Q: The target is a putative GAF sensor protein from Actinoplanes: MINNQQSTTLAAPERMRVLASIDFDNLDLRTALNRITARTAERTGLPISLATLVFNTSQMTVGATGLDDTWIAAADGTPVEWSFCANMITTGRPYVIPDAHHSEQATNPLVTIDGIGSYAGVPLTVGGQIVGAHCILGTQAHQFTPEQLAELACAAQEITALLQEFSDLD
The starting binder is an antibody Fv: VH: EVQLVQSGAEVKKPGASVKVSCKASGFTSILGSIHWVRQRPGQGLEWIGWIGIGSGYTMFDPKFQGKARITVDASISTAYLELSRLRSDDTAVYYCSRSNGEYWGQGTLVTVSS VL: AVVMTQTPLSLPVTLGQPASISCKSSQSLLDNKFGPVLNWFQQRPGQSPKRLIYLISRRDSGVPDRFSGSGSGTDFTLKISRVEAEDLGVYYCWQYYGGLVTFGQGTKLEIK

Co-folded model of the target and the binder:
């Protein structure tokens, strides 16, 4: 859900400059991110894991496991209004939805059309800016364990290092 | 090949119930919902409701609340629409659809007459 | 409840000429949380609906580029740049909003 203040935060000049500095179409970066999301999905036991960059109008999936043959994969992302990850851009804190159908996300098309039932994500910080998230998702309600959240946080540090490596920041 | 195959035509009396099936095959993603849509003779499309394939969660158009029941049996990749207390104006072709309208079943004619 | 008003309901055309179909949503202001999901479908007599356009403007695979979708807010349009005989049939919009789906009434595209 995106309001006027969230829209201003998403479009903040410093954040957009950092996003623009990342070579997010680089095949070596995409391959490495896909390897990490696959490992996160395996270690947490969740069917879907993503690495996302959240722009002012869209969310890009720069790494993904579990989205084969979906429109999300074909589009390389979603509208920003549907992004669970966008919530972390404004708060800077992890975002956890154990039961999507009984939450603020209950009418989100990703829940009602695409069948997402649970979400846990941690922010990715590059150059002092929150640029996106690393997350795990299920099709059913799920109580995320401390071990699963720790794996997310650990993988997020690795993803951040890759994003920094493939950026032109100092 | 990806497809949705529905059960055959039904003839029912007013007051009866009907259960239409929709079998999905060839889908590789665990994501999705099944929508049920009807089309009365000479009329447009009417949405009935949906079911989340993984969650089993349902939502209905208010006019079908309490009249329609939607279920899924994941073990045989089949969704069902059950309509109760049938009236003659429930005569329609009933369709299932998946992936935001990308795939449609062939339709099931339900005729309600005395 | 959301009402999708589709105009015109009948659209007589001459083959080779353009056609334009409009959908207008009654839900314009109260819940713009996720924006509308708007799709366009074609239905030929005796057939199931076929999706042409999803997410307002994205063509499905195999749909000719003479079909285009546009719009924002409450007003959405399907255009056919040059109508061909295979395009005849009934067209529906589908809006997904607040967890519910609403179809337009349909527009019958027919030879003048």
């Amino acid at each position: 859900m995106i309001n006027n203040q969230q829209s201003t935060t998403l479009a903040a000049p410093e954040r957009m400059r950092v996003l623009a500095s990342i070579d997010f179409d680089n095949l070596d970066l995409r391959t490495a991110l896909n390897r990490i999301t696959a490992r996160t999905a395996e270690r947490t036991g969740l069917p879907i894991s993503l690495a996302t960059l959240v722009f002012n109008t869209s969310q890009m999936t720069v790494g993904a496991t579990g989205l084969d043959d979906t429109w999300i994969a074909a589009a390389d992302g979603t509208p920003v209004e549907w992004s669970f990850c966008a919530n972390m851009i404004t708060t800077g804190r992890p975002y956890v939805i154990p039961d999507a159908h009984h939450s603020e996300q209950a009418t989100n098309p990703l829940v009602t059309i695409d069948g997402i039932g649970s979400y846990a994500g941690v922010p990715l910080t590059v150059g002092g800016q929150i640029v996106g998230a690393h997350c795990i998702l299920g099709t059913q309600a799920h109580q995320f364990t401390p071990e699963q959240l720790a794996e997310l946080a650990c993988a997020a540090q690795e993803i951040t290092a890759l994003l920094q490596e493939f950026s032109d920041l100092d | 090949e990806v497809q949705l195959v529905q059960s055959g035509a039904e003839v029912k009396k007013p007051g009866a119930s009907v259960k239409v099936s929709c079998k999905a095959s060839g889908f590789t993603s665990i994501l999705g919902s099944i929508h049920w849509v009807r089309q009365r003779p000479g009329q447009g499309l009417e949405w009935i409701g949906w079911i989340g394939i993984g969650s089993g969660y349902t939502m209905f158009d208010p006019k079908f609340q309490g009249k329609a029941r939607i279920t899924v049996d994941a073990s045989i990749s089949t969704a069902y629409l059950e309509l109760s207390r049938l009236r003659s104006d429930d005569t329609a072709v009933y369709y299932c659809s998946r992936s935001n309208g990308e795939y449609w079943g062939q339709g099931t004619l339900v005729t309600v007459s005395s | 409840a959301v009402v999708m008003t589709q105009t015109p309901l009948s659209l007589p055309v001459t083959l080779g000429q353009p056609a334009s179909i409009s959908c207008k949503s009654s839900q314009s202001l109260l819940d713009n949380k996720f924006g509308p999901v708007l799709n366009w479908f074609q239905q030929r007599p005796g057939q199931s609906p076929k999706r042409l356009i999803y997410l307002i403007s994205r063509r499905d695979s195999g749909v000719p580029d003479r079909f285009s979708g546009s719009g924002s807010g409450t007003d959405f349009t399907l255009k056919i740049s040059r109508v061909e005989a295979e395009d005849l049939g009934v067209y529906y919009c589908w809006q997904y909003y607040g967890g519910l789906v609403t179809f337009g009434q349909g527009t019958k595209l027919e030879i003048k």
Where do they meet?

A: Heavy-chain loops lie along Pro47, Ile48, Asp69, His101, Thr112 to Asp114, Thr139 and Gln140. Light-chain loops cover Trp71, Trp82 and the stretch from Glu104 to Ile113. Antibody residues carry H: or L: and are numbered sequentially along each chain; unprefixed residues are the target's. All structures and outcomes here are model predictions, untested by experiment.

Q: What does L:tyrosine 96 to phenylalanine do?

A: This mutant is far less likely to bind than the starting design, by the model. L:Tyr96 rests against Pro109, Thr112 and Ile113 and hydrogen-bonds to Thr112. Phenylalanine keeps the ring without the hydroxyl, and no reliable complex emerges. A ring here may need that polar anchor.

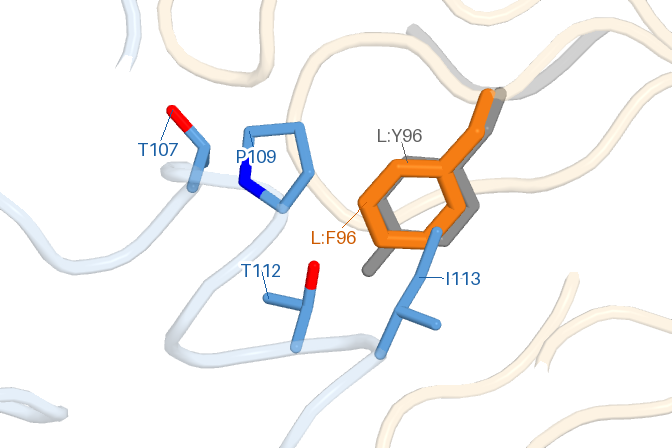
L:tyrosine 96 to phenylalanine, overlaid on the earlier pose, with the old side chain gray, the new one orange and the target's Thr107, Pro109, Thr112 and Ile113 blue. Only one of the repeated predictions is pictured each time, with dashes for its possible hydrogen bonds; only those that persist from model to model count as bonds in the text.

Q: And H:asparagine 100 to methionine?

A: It is predicted to improve binding and becomes the current lead. Asparagine touches Ile113, while methionine reaches Trp71 too, and H:Ser33 also settles against Ile113. A flexible, nonpolar chain probably suits these hydrophobic neighbors better than a short amide.

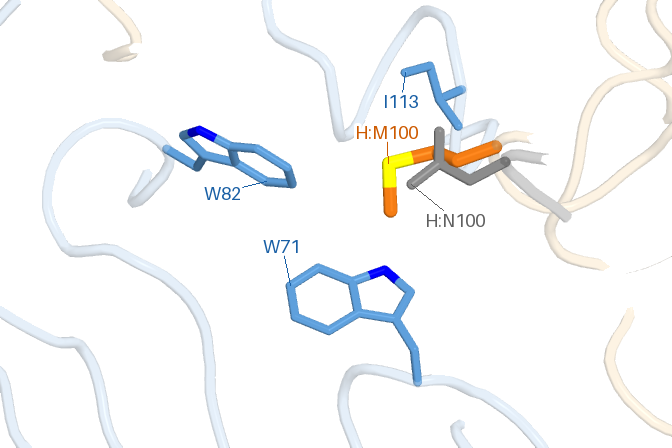
H:asparagine 100 to methionine, with Trp71, Trp82 and Ile113.

Q: On that lead, what about H:isoleucine 30 to phenylalanine?

A: It comes out far behind in the prediction. H:Ile30 nestles against Pro47 and Thr139, whereas the mutant cannot be placed with confidence. A rigid ring may not fit where the compact, branched chain does.

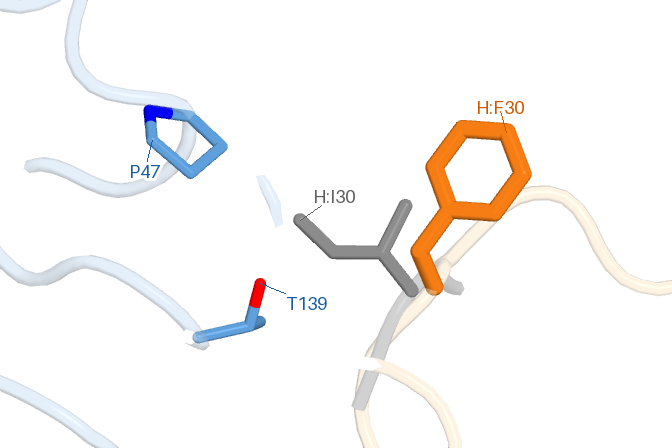
H:isoleucine 30 to phenylalanine, with Pro47 and Thr139.

Q: How does L:glycine 35 to arginine fare?

A: It is expected to be a much weaker binder. Glycine only grazes Glu81; arginine forms a salt bridge with it and a backbone hydrogen bond to Trp82, and L:Val37 gains contact with Pro109 and Ile113. However, H:Ser55 loses its bonds to His101 and Thr139, and H:Tyr57 leaves His102. The local gain may come at the cost of shifting the whole antibody.

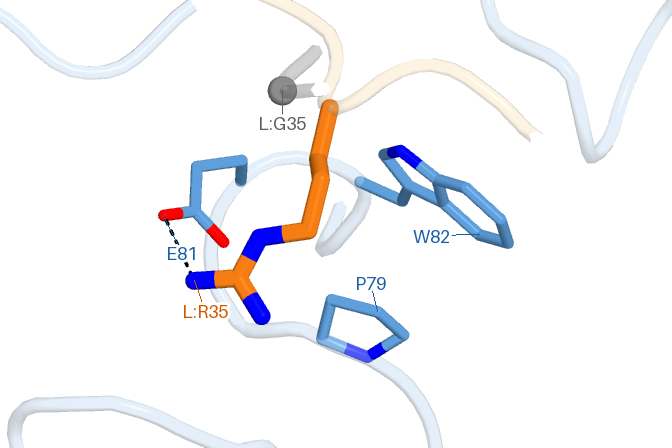
L:glycine 35 to arginine, with Pro79, Glu81 and Trp82.

Q: What happens with H:glycine 32 to glutamine?

A: Binding is predicted to be severely impaired. H:Gly32 hydrogen-bonds to Asp114, backbone to backbone, and with glutamine the model finds no dependable arrangement. So close an approach probably leaves little room for a side chain.

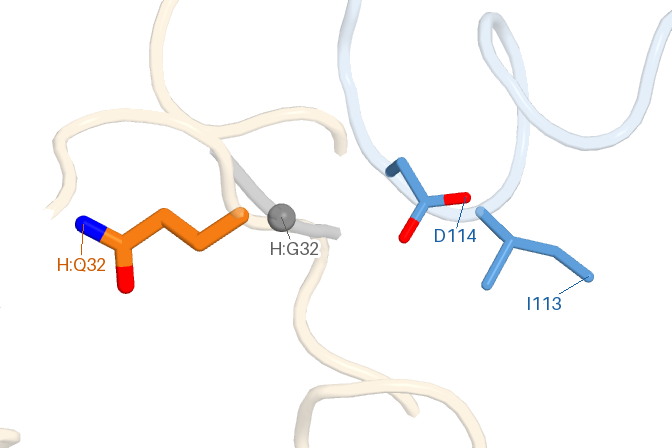
H:glycine 32 to glutamine, with Ile113 and Asp114.

Q: And H:serine 29 to asparagine?

A: The prediction is about level, so the lead stays. Serine skims Gly66, Asp68 and Thr70, while asparagine hydrogen-bonds to the Asp68 backbone. H:Ser99 gains a bond to the Ile113 backbone, but H:Leu31 loses contact with Asp114, so the changes may cancel.

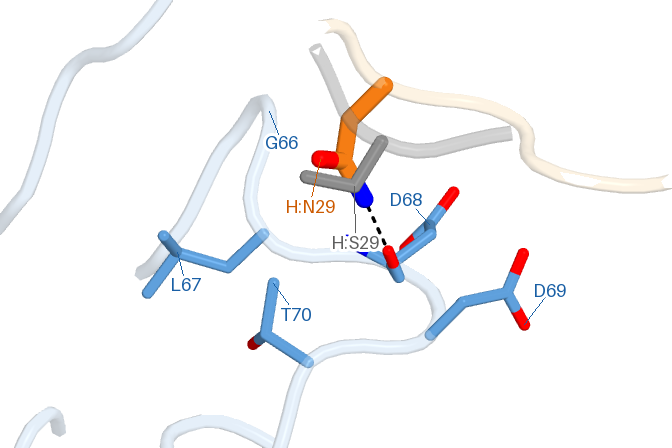
H:serine 29 to asparagine, with Gly66 through Thr70.

Q: What does L:phenylalanine 34 to threonine do?

A: By the model, this mutant is much less likely to bind. The ring of L:Phe34 lies against Trp82, Thr107, Asn108 and Pro109, while its backbone hydrogen-bonds to Trp82. Threonine yields no trustworthy complex, presumably being too small to cover that surface.

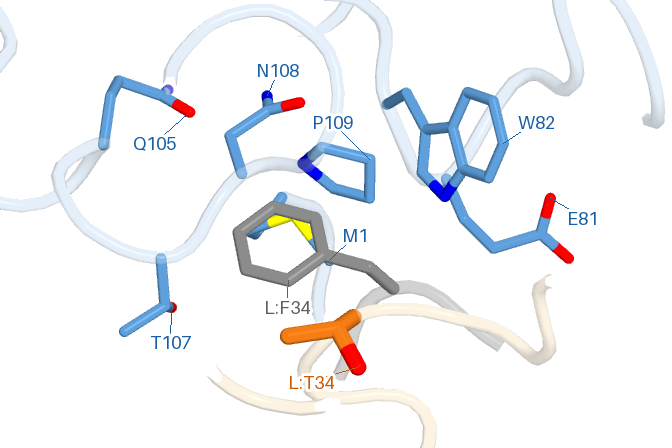
L:phenylalanine 34 to threonine, with nearby residues including Trp82, Thr107, Asn108 and Pro109.

Q: How about L:tyrosine 96 to leucine?

A: It comes out ahead in the prediction and joins H:Met100 in the current lead. Leucine gives up tyrosine's hydrogen bonds to Thr112 and the Thr107 backbone but stays against Pro109 and Ile113. L:Asn32 also gains a backbone bond with Met1. The hydroxyl is therefore dispensable, despite the phenylalanine result; a smaller aliphatic chain may fit this nonpolar patch better than either ring.

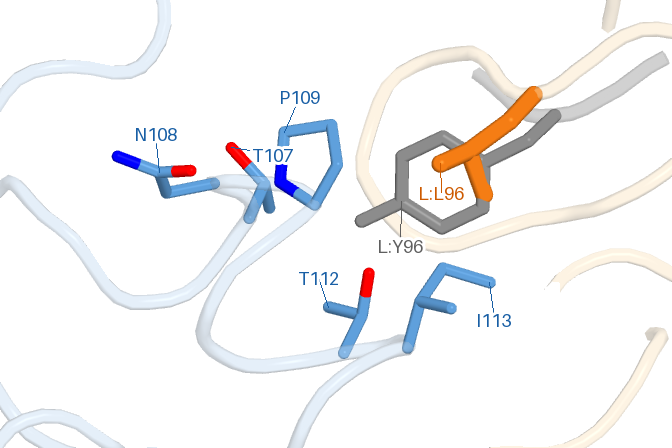
L:tyrosine 96 to leucine, with Thr107, Asn108, Pro109, Thr112 and Ile113.

Q: What follows from H:leucine 31 to alanine?

A: Predicted binding is essentially unchanged, and leucine stays. It contacts Ile48, Thr70 and Asp114, whereas alanine merely brushes Ile48, Asp114 and Thr139. H:Ser33 also loses a hydrogen bond to the Ile113 backbone. Leucine's contacts seem to contribute less than their extent suggests.

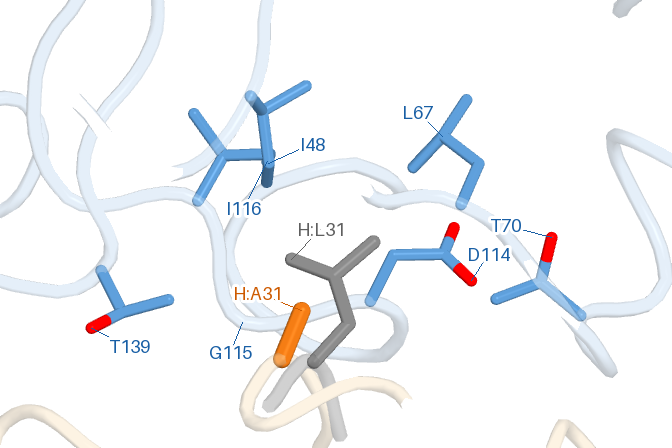
H:leucine 31 to alanine, with nearby residues including Ile48, Thr70, Asp114 and Thr139.

Q: And H:serine 55 to asparagine?

A: It is expected to bind about as well as the current lead and is not kept. Serine hydrogen-bonds to His101 and the Thr139 backbone; asparagine bonds only to the latter. H:Gly54 gains a bond to Thr139, while L:Asn32 loses its bond with Met1. Either small polar residue appears to serve.

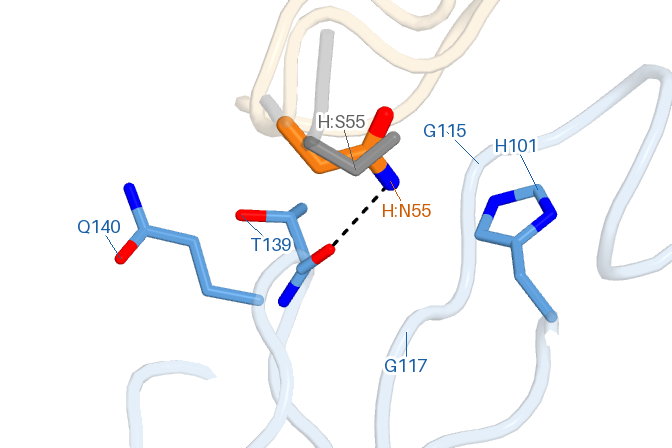
H:serine 55 to asparagine, with nearby residues including His101, Thr139 and Gln140.

Q: What about H:leucine 31 to phenylalanine?

A: This edit is predicted to impair binding. The ring keeps Ile48 but trades Thr70 and Asp114 for Leu67, Gly115, Ile116 and Thr139. L:Asn32 and L:Lys33 lose their backbone bonds with Met1. Since alanine is tolerated, the extra bulk may be nudging the antibody out of position.

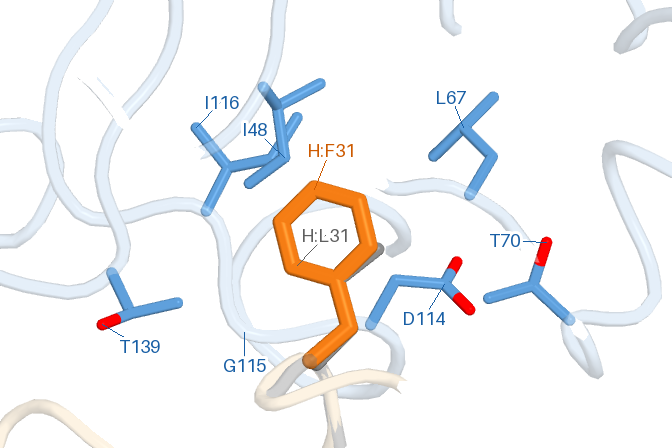
H:leucine 31 to phenylalanine, with nearby residues including Ile48, Leu67, Gly115, Ile116 and Thr139.

Q: How does L:leucine 30 to methionine compare?

A: It ties with the current lead in the prediction and is set aside. Leucine hardly reaches Met1, methionine makes no lasting contact, and the bond between L:Asn32 and Met1 disappears. This position seems peripheral.

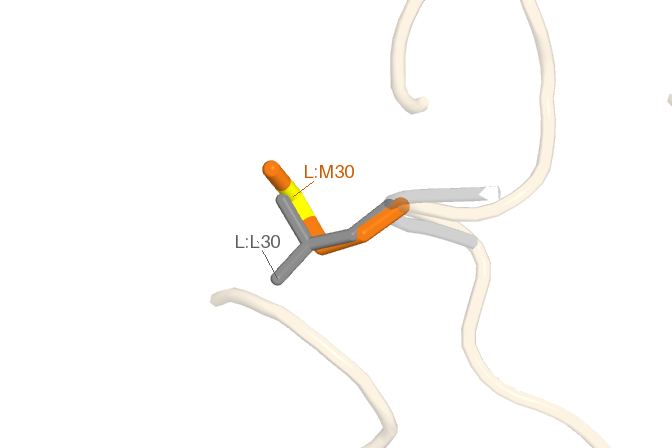
L:leucine 30 to methionine, with no target residue close enough to be drawn.

Q: And H:isoleucine 30 to tyrosine?

A: The mutant is expected to be a far weaker binder. Tyrosine loses isoleucine's contact with Pro47 and only grazes Thr139, and L:Asn32 lets go of Met1. Together with phenylalanine, this suggests that aromatic rings are the wrong shape for the spot.

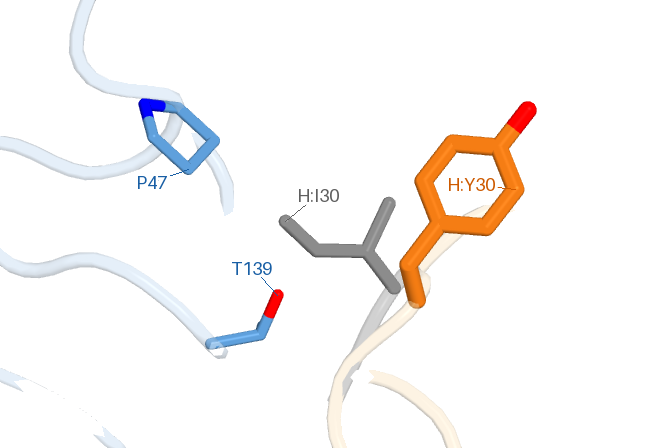
H:isoleucine 30 to tyrosine, with Pro47 and Thr139.

Q: What does H:serine 33 to tyrosine do?

A: It makes binding far less likely, by the model. H:Ser33 sits against Ile113 and hydrogen-bonds to the backbone of Thr112 and Ile113. With tyrosine, no convincing complex forms. Its hydroxyl lies beyond a bulky ring, which probably cannot fit so near the target's main chain.

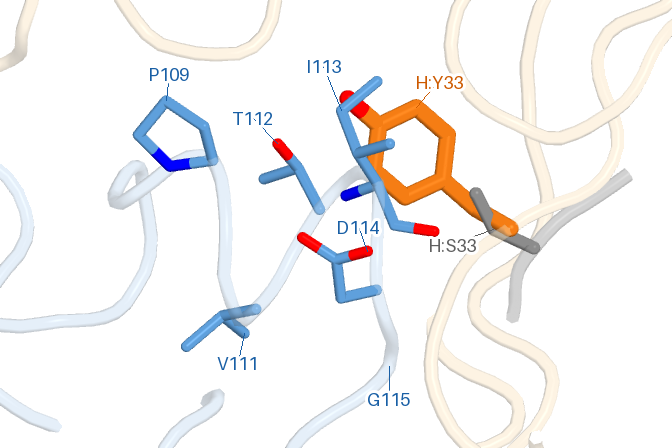
H:serine 33 to tyrosine, overlaid on the earlier pose, with Pro109 and Val111 through Gly115.

Q: How about L:glycine 35 to lysine?

A: It comes out behind in the prediction. Glycine lightly touches Met1 and Glu81, while lysine holds no stable contact. L:Phe34 gains contact with Met1 and L:Val37 with Pro109, but backbone bonds disappear between L:Phe34 and Trp82, and from L:Asn32 and L:Lys33 to Met1. As arginine also loses, this loop may depend on glycine's small size or flexibility.

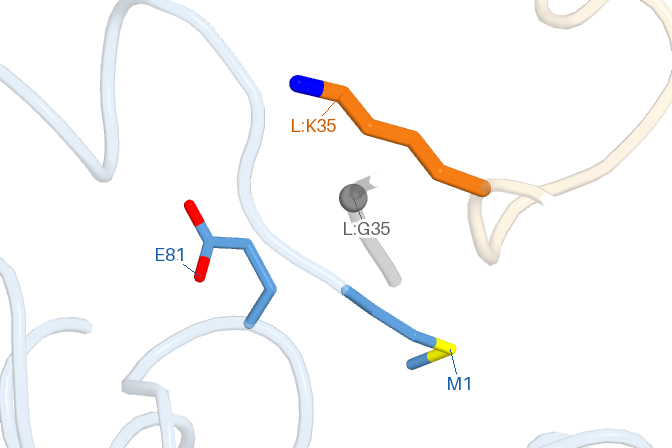
L:glycine 35 to lysine, with Met1 and Glu81.

Q: What does L:phenylalanine 34 to threonine do now that the lead carries L:Leu96?

A: Again it is predicted to impair binding greatly. Threonine keeps the backbone bond to Trp82 and contact with Thr107, but loses the ring's packing against Trp82, Asn108 and Pro109. L:Val37 gains Pro109, while L:Lys33 loses its bond with Met1. The backbone bond apparently cannot make up for the ring.

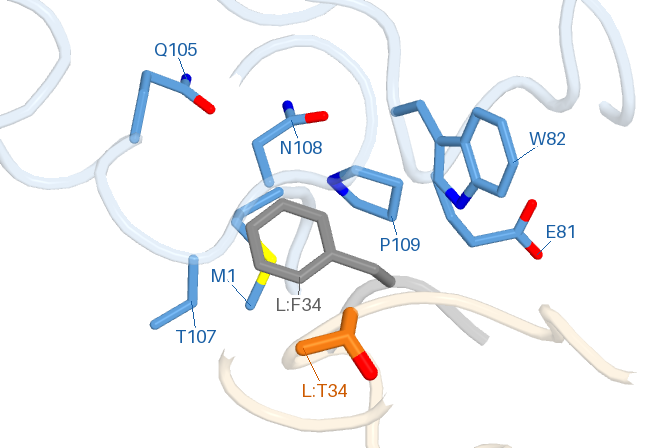
L:phenylalanine 34 to threonine in the L:Leu96 background, with nearby residues including Trp82, Thr107, Asn108 and Pro109.

Q: And H:tryptophan 50 to glycine?

A: This mutant is expected to be a stronger binder and becomes the current lead. Tryptophan lies against His101 and Thr112, glycine makes no persistent contact, and L:Asn32 loses its bond with Met1. These contacts do not explain the gain; relief of crowding is only a guess.

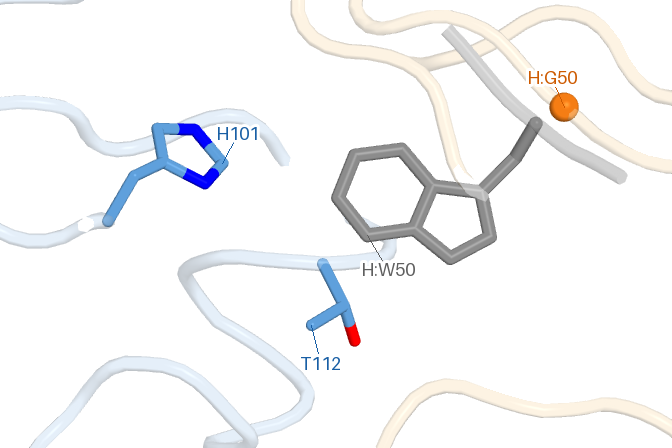
H:tryptophan 50 to glycine, with His101 and Thr112.

Q: Which design is best overall?

A: The one combining H:asparagine 100 to methionine, L:tyrosine 96 to leucine and H:tryptophan 50 to glycine. It comes out far ahead of the start in the prediction, with a confidently modelled interface. Its sequence is: VH: EVQLVQSGAEVKKPGASVKVSCKASGFTSILGSIHWVRQRPGQGLEWIGGIGIGSGYTMFDPKFQGKARITVDASISTAYLELSRLRSDDTAVYYCSRSMGEYWGQGTLVTVSS VL: AVVMTQTPLSLPVTLGQPASISCKSSQSLLDNKFGPVLNWFQQRPGQSPKRLIYLISRRDSGVPDRFSGSGSGTDFTLKISRVEAEDLGVYYCWQLYGGLVTFGQGTKLEIK

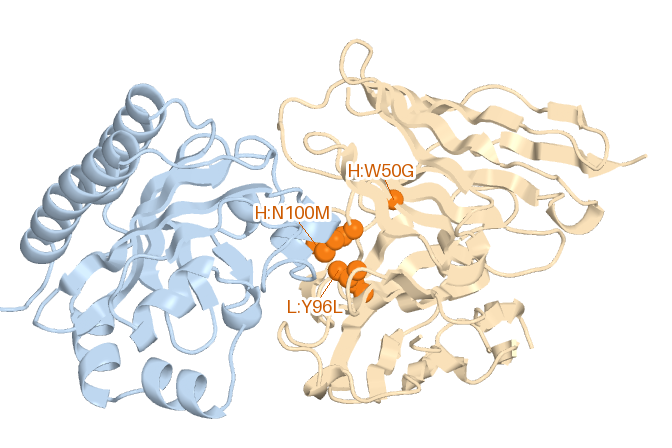
The final complex, with the target pale blue, the binder pale orange and the side chains that differ from the start as orange spheres.

Q: What does this target want from a binder?

A: The predictions favor nonpolar side chains shaped to the surface around Trp71, Trp82, Pro109 and Ile113: methionine at H:100, leucine at L:96 and the phenylalanine ring at L:34. They favor compact isoleucine at H:30 against Pro47 and Thr139, and small residues, H:Gly32 and H:Ser33, where the antibody hydrogen-bonds to the backbone of Ile113 and Asp114. Glycine is preferred to tryptophan at H:50, while H:29, H:55 and L:30 tolerate conservative edits, and H:31 accepts alanine.

They disfavor aromatic rings at H:30, H:31 and H:33, glutamine at H:32, phenylalanine at L:96, threonine at L:34, and long basic side chains at L:35, even when a salt bridge forms. In these predictions, fit appears to matter more than added polar bonds.